Q: How does a binder grip a site where greasy helix surfaces lie among charged side chains? It has to cover the former without stranding the latter. The target is a metal-binding protein: MTSTSSSLNEKTDRDTAPGVVVYVCRSCRSEADPNADPRTGATLAQAAVALGQAEGVDVRSVNCLANCKRGLSAAVRSADGWSYMFGSLSEDDAADLLVGARLLSSAPDGLMPWRGRPDSLKRGLVARIPPLNFTEET

The starting nanobody, numbered sequentially along its chain, is: EVQLVESGGGLVQTGGSLRLSCTASGSDISKLATGWYRQVPGTQYELVAGINLEGKIKYEDSVKGRFTISRDNAKNTLYLQMNSLKPEDTGMYYCAGLDYERSKASWGQGTQVTVSS

Structure prediction before any mutation:
């Protein structure tokens, strides 16, 4: 459990879902309200960060995820499992991101289950990214 | 649809106490991951205290030891007991609930807490 170099002795914050971080693009605009101030992406990011504090999910605001044309955007990144990029989210989808993060954190195979995944995270899926140590062995 | 209604805010002097209440309707509060948040104008929401689905409680460092979050499932109500209040605690306080079964977050409309010196 606890190996690695000295600077990585992560007795991590026990208030976060283990090994998962959610990144939310704060600069995205929605097509429905492109002139919103704050930007609709900032609204989503603020809500998700706040809910993550209570839920023990590490949620971080990021200036840009390079997907603003298909905003709103977020990524659910796993240390040991697959990571997921989402677009076409709305400002109301903060809860969905938390559900996705918990699903991924709890998945024994490192894949976010389809069953139980919120519709926004099915519809908005852009890509999944294999873990850093991934090898195709069969 | 889950609705959350806060009450109990007001004006109080430094060192005083207030008890905030957040009553849920449309779902049992025991099925929500709940928390109290505050916002000073022009800033983002900050978690003050929360109870997750497993019942684990978390406090923001500046309120630890002074504030107590609790939940009464029979009354469908979340509470925040605020003691030893300081002017820095002034802000709009919101209750929020995350319903994982419905993938919905609900926020109350807020209750103002003002602490005078």
């Amino acid at each position: 459990m606890t190996s690695t170099s000295s600077s990585l002795n992560e007795k991590t914050d026990r208030d976060t879902a283990p090994g998962v971080v959610v990144y939310v693009c704060r600069s995205c605009r929605s097509e429905a309200d492109p002139n919103a101030d704050p930007r609709t992406g900032a609204t989503l990011a603020q809500a998700a960060v706040a809910l993550g504090q209570a839920e023990g999910v590490d949620v971080r605001s990021v200036n840009c995820l390079a997907n603003c044309k298909r905003g709103l955007s977020a990524a659910v990144r796993s240390a040991d499992g697959w990571s997921y990029m989402f677009g076409s989210l709305s400002e109301d989808d903060a809860a969905d991101l938390l559900v996705g993060a918990r699903l991924l954190s709890s998945a024994p195979d490192g894949l976010m289950p389809w069953r139980g995944r919120p519709d926004s995270l099915k519809r908005g899926l852009v890509a999944r990214i294999p873990p850093l140590n991934f090898t195709e062995e069969t | 649809e889950v609705q959350l209604v806060e009450s109990g805010g007001g004006l109080v002097q430094t060192g005083g106490s207030l008890r905030l209440s957040c009553t849920a309707s449309g779902s049992d509060i025991s099925k929500l991951a709940t928390g109290w948040y505050r916002q000073v104008p022009g800033t983002q929401y900050e978690l003050v205290a929360g109870i997750n689905l497993e019942g684990k409680i978390k406090y923001e460092d500046s309120v630890k030891g002074r504030f107590t979050i609790s939940r009464d499932n029979a009354k469908n109500t979340l509470y925040l007991q605020m003691n030893s209040l300081k002017p820095e605690d002034t802000g709009m306080y919101y209750c929020a609930g995350l319903d994982y079964e419905r993938s919905k977050a609900s926020w109350g409309q807020g209750t103002q807490v003002t602490v005078s010196s």

A: Structures and binding outcomes here are computer predictions, not measurements. At the start, the binder's framework residues Tyr37, Leu47 and Trp107 cover target Ala50, Leu51, Gln53 and Ala54, while CDR3 reaches across target Glu55 to Ala95, Leu98, Val99 and Arg102. The best design so far serves as the template for each variant.

Q: Binder Lys56 has no steady partner, while Tyr100 hydrogen-bonds to target Glu55 and rests against Val99 and Arg102. How does K56R with Y100F change affinity?

A: It probably lowers it, and no reliable pose emerges. Losing the tyrosine hydroxyl may matter in this setting, but the two edits cannot be separated.

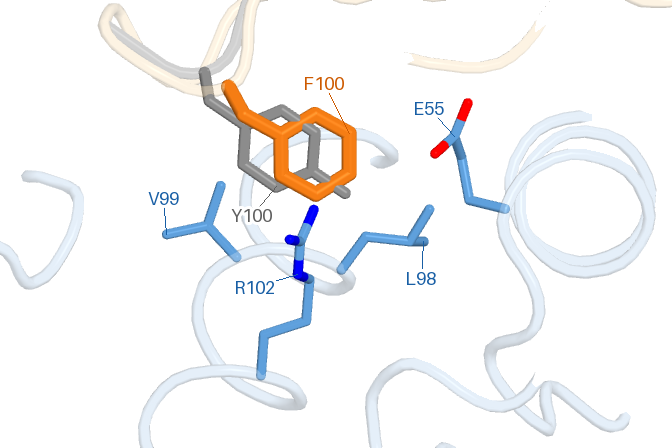
Y100F beside target Glu55, Val99 and Arg102, with the old side chain gray, the new one orange and target residues blue. These views use one predicted model apiece and draw its polar contacts as dashes; the text follows the consensus of the predictions, so the two can differ.

Q: Binder Leu98 touches target Glu55, Ala95 and Leu98. Say we engineer in L98Y, plus Y100K at the ring bonded to Glu55. Gain, loss, or no real change?

A: A predicted loss, with no dependable placement. Tyrosine may be too bulky, or lysine unwelcome near target Arg102.

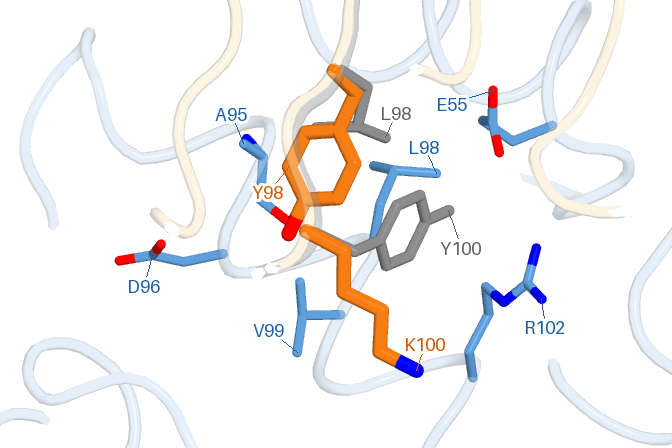
L98Y and Y100K on the template's pose, near target Glu55, Ala95 and Arg102.

Q: True or false: Y100A alone, removing the ring that lies against target Glu55, Val99 and Arg102, would boost affinity.

A: False; predicted affinity goes down, and the pose is uncertain. A methyl group presumably covers too little of that surface.

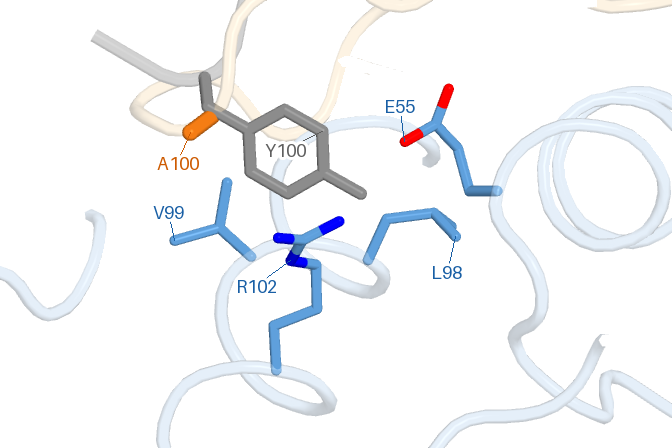
Y100A on the template's pose, near target Glu55, Val99 and Arg102.

Q: Do K56N, L98Y and Y100H, replacing the unpartnered lysine and two residues that meet target Glu55, compromise binding relative to the template?

A: Yes, they are predicted to, and no convincing complex forms. Histidine may be too polar beside target Val99, though either other edit could be responsible.

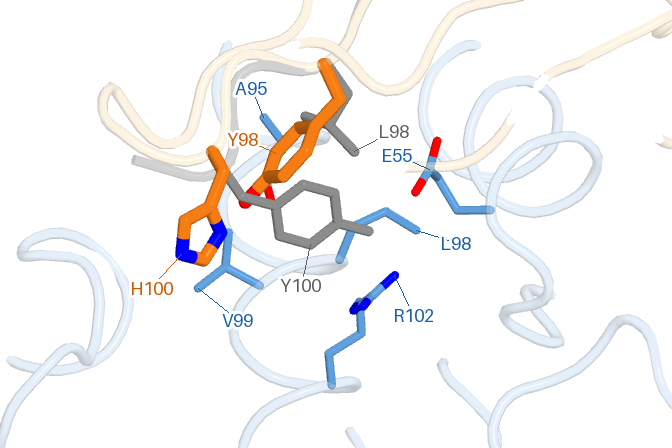
L98Y and Y100H on the template's pose, near target Glu55, Ala95 and Val99.

Q: Binder Ala33 grazes target Glu55, and binder Ala105 sits against target Leu51. Would a variant with A33L and A105N lose grip?

A: Yes, its grip is expected to loosen, with no settled pose. Leucine may crowd the glutamate, or asparagine's amide may suit a greasy neighbour poorly.

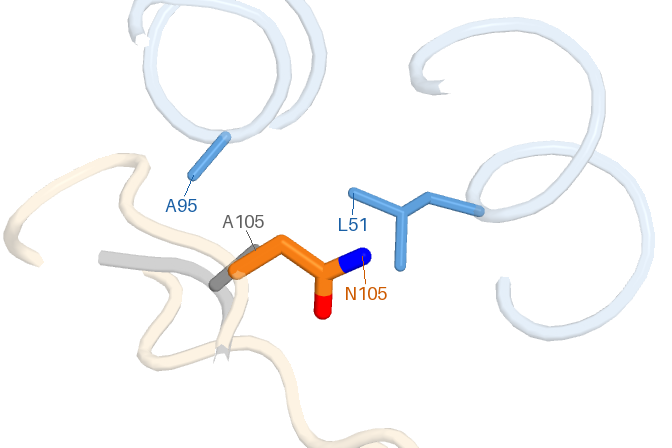
A105N on the template's pose, near target Leu51 and Ala95.

Q: Binder Ala33 and Ala96 only brush target Glu55 and Leu51, respectively. Does A33R with A96F make this a better binder?

A: No, a worse one by prediction, and its placement is unclear. Arginine could in principle pair with the glutamate, but these spots may lack room for large side chains.

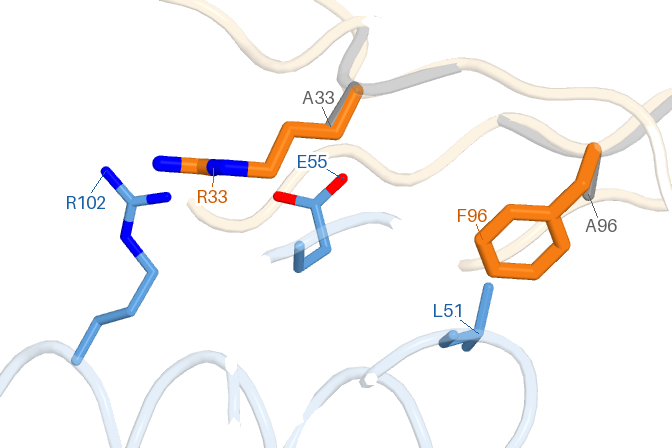
A33R and A96F on the template's pose, near target Leu51, Glu55 and Arg102.

Q: How does affinity change with K56N, at the unpartnered lysine, and A96L, at the alanine skimming target Leu51?

A: It probably falls, and no trustworthy pose results. Both enlargements of binder Ala96 accompany losses, which suggests crowding, although neither comes alone.

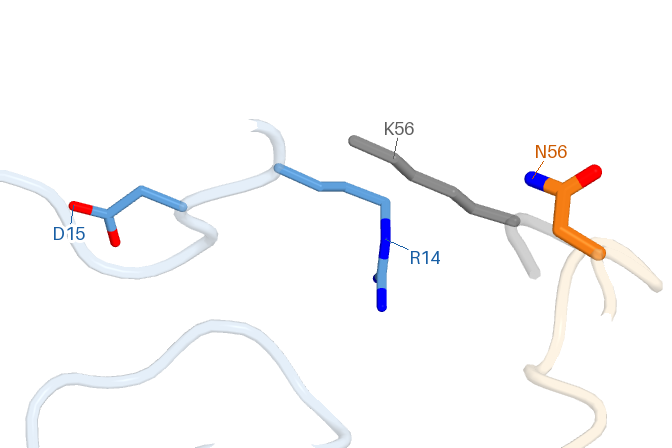
K56N beside target Arg14 and Asp15.

Q: Binder Lys58 hydrogen-bonds to the backbone of target Gln53. Say we combine K58R with K56R and Y100F, again replacing the free lysine and the tyrosine bonded to target Glu55. Gain, loss, or no real change?

A: A predicted gain, and all three edits enter the template. Binder Arg56 forms a salt bridge with target Asp13, and binder Phe100 lies against target Glu55, Leu98, Val99 and Arg102. Binder Arg58 lightly touches target Asp15, Thr16 and the stretch from Gln53 to Gly56. Since the other two edits lose ground without it, K58R makes the difference in this combination, perhaps because its broad guanidinium group helps seat CDR2.

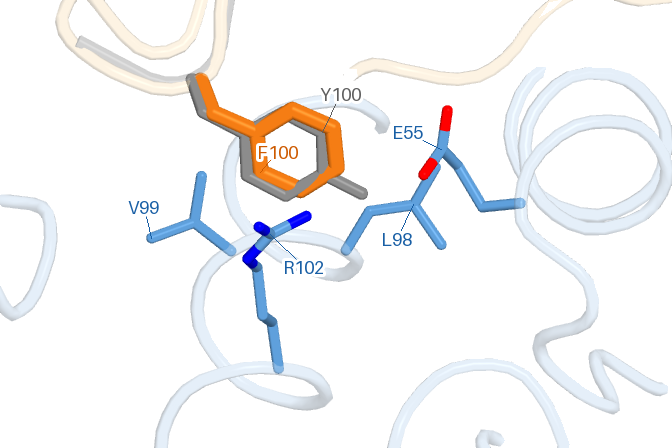
Y100F beside target Glu55, Leu98, Val99 and Arg102.

Q: Binder Leu98 now nestles against target Ala95 and Leu98, and binder Lys104 just reaches that alanine. True or false: L98F with K104W would boost affinity.

A: False; computed affinity drops sharply, leaving no credible pose. Either new ring might be too large to fit against the helix.

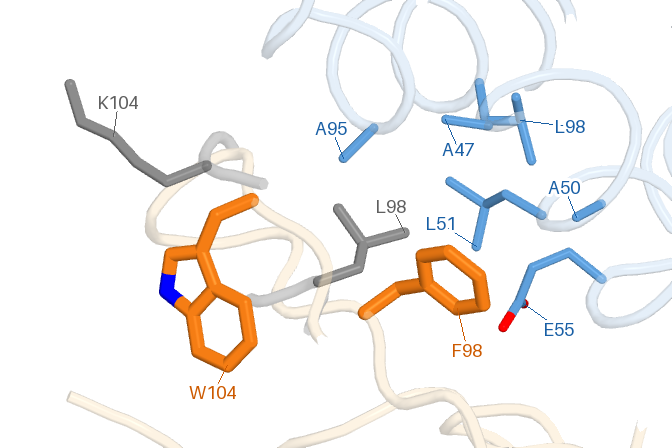
L98F and K104W beside target Leu51, Ala95 and Leu98.

Q: Binder Asn52 rests on target Glu55. Does N52L compromise binding?

A: Yes, severely in the prediction, and the binder finds no clear position. Leucine probably puts hydrocarbon beside a carboxylate that needs water or polar partners.

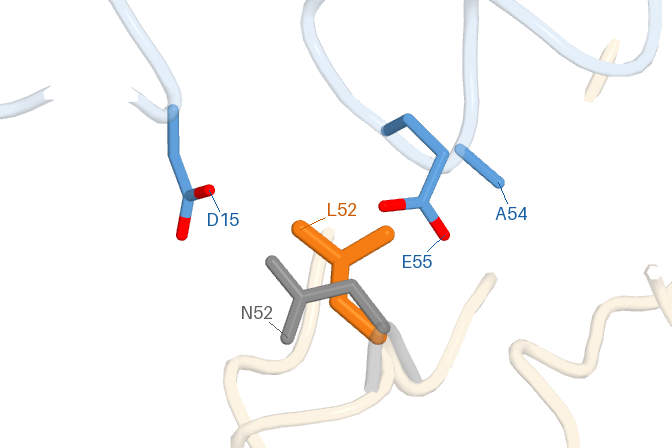
N52L on the template's pose, near target Asp15, Ala54 and Glu55.

Q: Binder Ile57 makes no lasting contact with the target. Would the I57L variant lose grip?

A: No, its modelled grip tightens, so the template takes Leu57. The leucine has no steady partner either, and the contacts do not explain the gain.

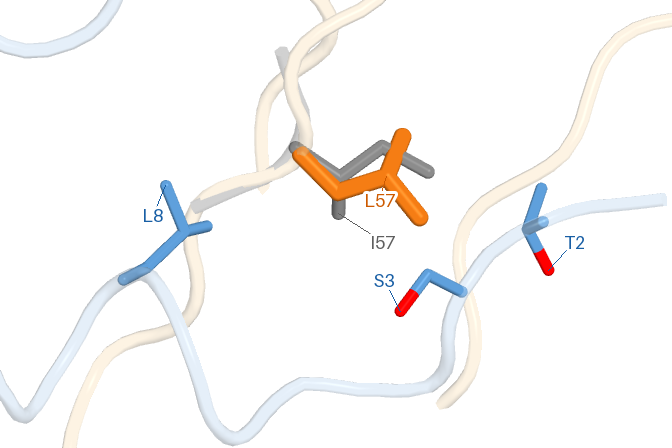
I57L with the two binders superposed, near target Thr2, Ser3 and Leu8.

Q: Binder Tyr59 has no stable contact, whereas Phe100 covers target Glu55, Leu98, Val99 and Arg102. Does Y59V with F100V make a better binder?

A: No, it is predicted to be far worse, with no reliable pose. Valine may fall short of the ring's reach, echoing Y100A, though Y59V could also disturb the nanobody itself.

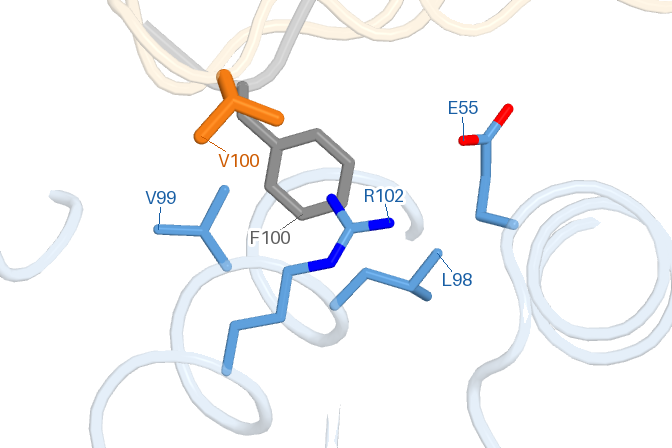
F100V beside target Glu55, Leu98, Val99 and Arg102.

Q: Binder Glu54 pairs with target Arg102, despite the like charge of target Glu55 nearby. Binder Arg56 now pairs with target Asp15, and binder Ser103 hydrogen-bonds to target Asp96. How do E54I, R56S and S103V change affinity?

A: They probably lower it greatly, and the complex is unresolved. The new side chains cannot supply those two salt bridges or that hydrogen bond, a plausible cause, though each edit's share is unknown.

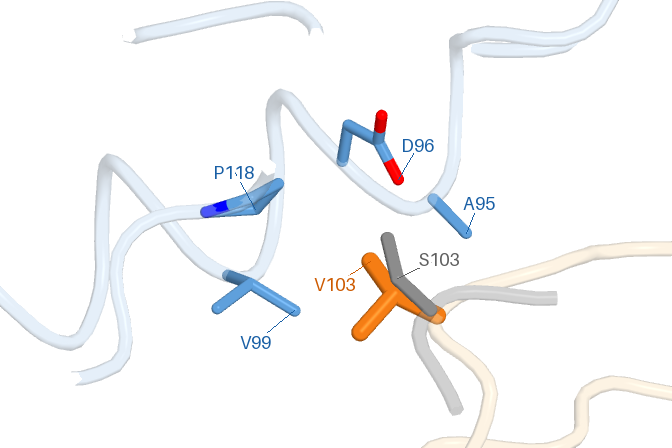
S103V beside target Ala95, Asp96, Val99 and Pro118.

Q: Say we introduce Y59W at the unengaged tyrosine, F100M at the ring over target Val99, and S103G at the serine bonded to target Asp96. Gain, loss, or no real change?

A: A large predicted loss, without a dependable pose. Methionine lacks a flat face, and glycine removes a hydroxyl while loosening the loop. Either could contribute, as could tryptophan's bulk.

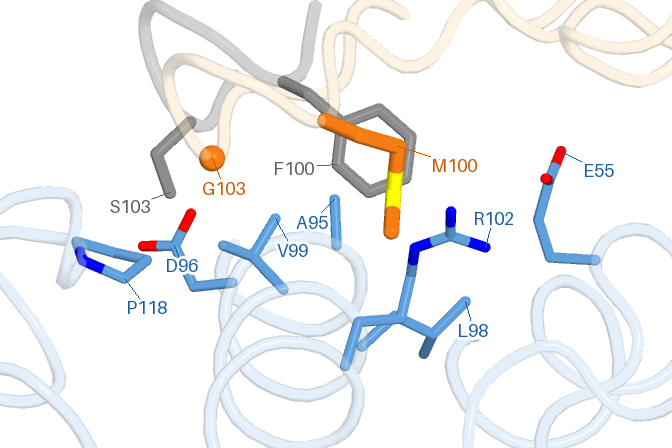
F100M and S103G beside target Glu55, Asp96, Val99 and Arg102.

Q: Binder Leu57 has no regular partner, and Ala105 leans on target Leu51. True or false: L57M with A105Y would boost affinity.

A: False; expected affinity falls steeply, and the placement is uncertain. Tyrosine may overfill the alanine's space, but I57L shows that position 57 can matter too.

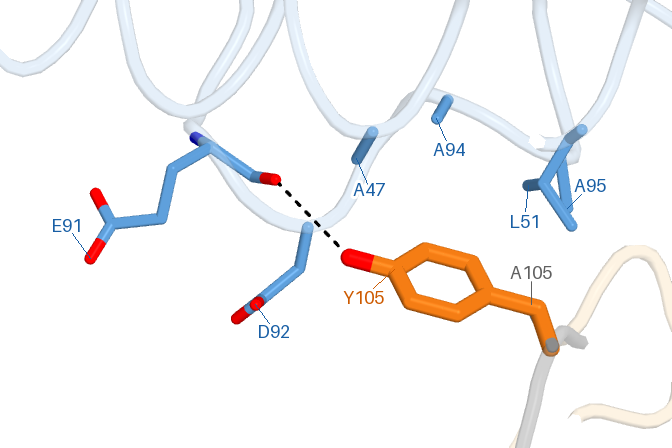
A105Y beside target Leu51, Asp92 and Ala95.

Q: Binder Lys31 holds no steady contact, and Asn52 now only skims target Ala54 and Glu55. Does K31R with N52S compromise binding?

A: No, it is a predicted improvement, and both edits join the template. Binder Ser52 settles against target Glu55, while binder Arg31 has no steady partner. A small polar side chain plausibly suits the carboxylate, consistent with N52L, but K31R may share the credit.

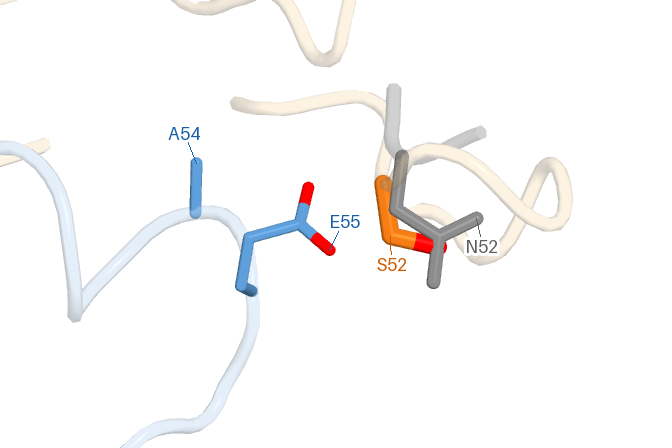
N52S beside target Ala54 and Glu55.

Q: Binder Leu98 meets target Ala95 and Leu98, and binder Ala105 meets target Leu51. Would a variant with L98V and A105S lose grip?

A: Yes, its computed grip loosens greatly, and the pose shifts. Binder Val98 now touches target Leu51, and binder Ser105 merely grazes target Leu51 and Ala95. Binder Arg56 gains contact with target Asp13, and binder Arg58 bonds to the backbone of target Gln53. However, binder Ser52 leaves target Glu55, and the salt bridge from binder Glu54 to target Arg102 breaks. Altered CDR3 packing may therefore unseat CDR2.

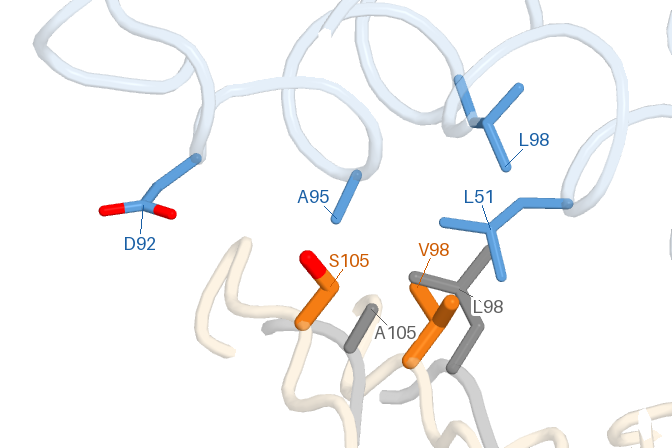
L98V and A105S beside target Leu51, Ala95 and Leu98.

Q: Which design comes out best overall?

A: The one carrying K31R, N52S, K56R, I57L, K58R and Y100F. It is predicted to bind far better than the start, with a confidently modelled interface: EVQLVESGGGLVQTGGSLRLSCTASGSDISRLATGWYRQVPGTQYELVAGISLEGRLRYEDSVKGRFTISRDNAKNTLYLQMNSLKPEDTGMYYCAGLDFERSKASWGQGTQVTVSS

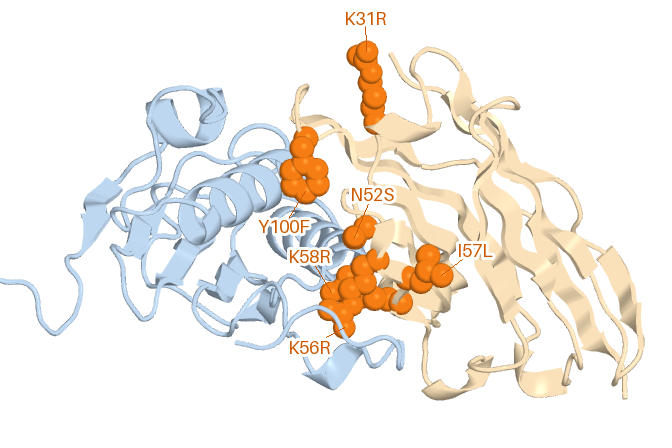
The final complex, with the target pale blue, the binder pale orange and side chains that differ from the start as orange spheres.

Q: What does this target want from a binder?

A: The predictions favor a closely fitted hydrophobic centre. Binder Tyr37, Leu47 and Trp107 cover the target helix from Ala50 to Ala54, though no edit probes them. CDR3 does best with leucine at 98 against target Ala95 and Leu98, alanine at 105 against target Leu51, and an aromatic ring at 100 spanning target Glu55, Val99 and Arg102.

Around that centre, they favor matched polar partners: binder Glu54 for target Arg102, binder Arg56 for target Asp15, and binder Ser103 for target Asp96. Binder Arg58 ends up hydrogen-bonded to the backbone of target Ala54. Target Glu55 is met by the binder's small Ala33 and Ser52 and a backbone hydrogen bond from its Leu53.

They disfavor leucine at binder position 52 and loss of the ring at 100. Less certainly, because those edits come in groups, they also argue against enlarging binder Ala33, Ala96 or Ala105, resizing its Leu98, or stripping away its polar partners for the target's charges.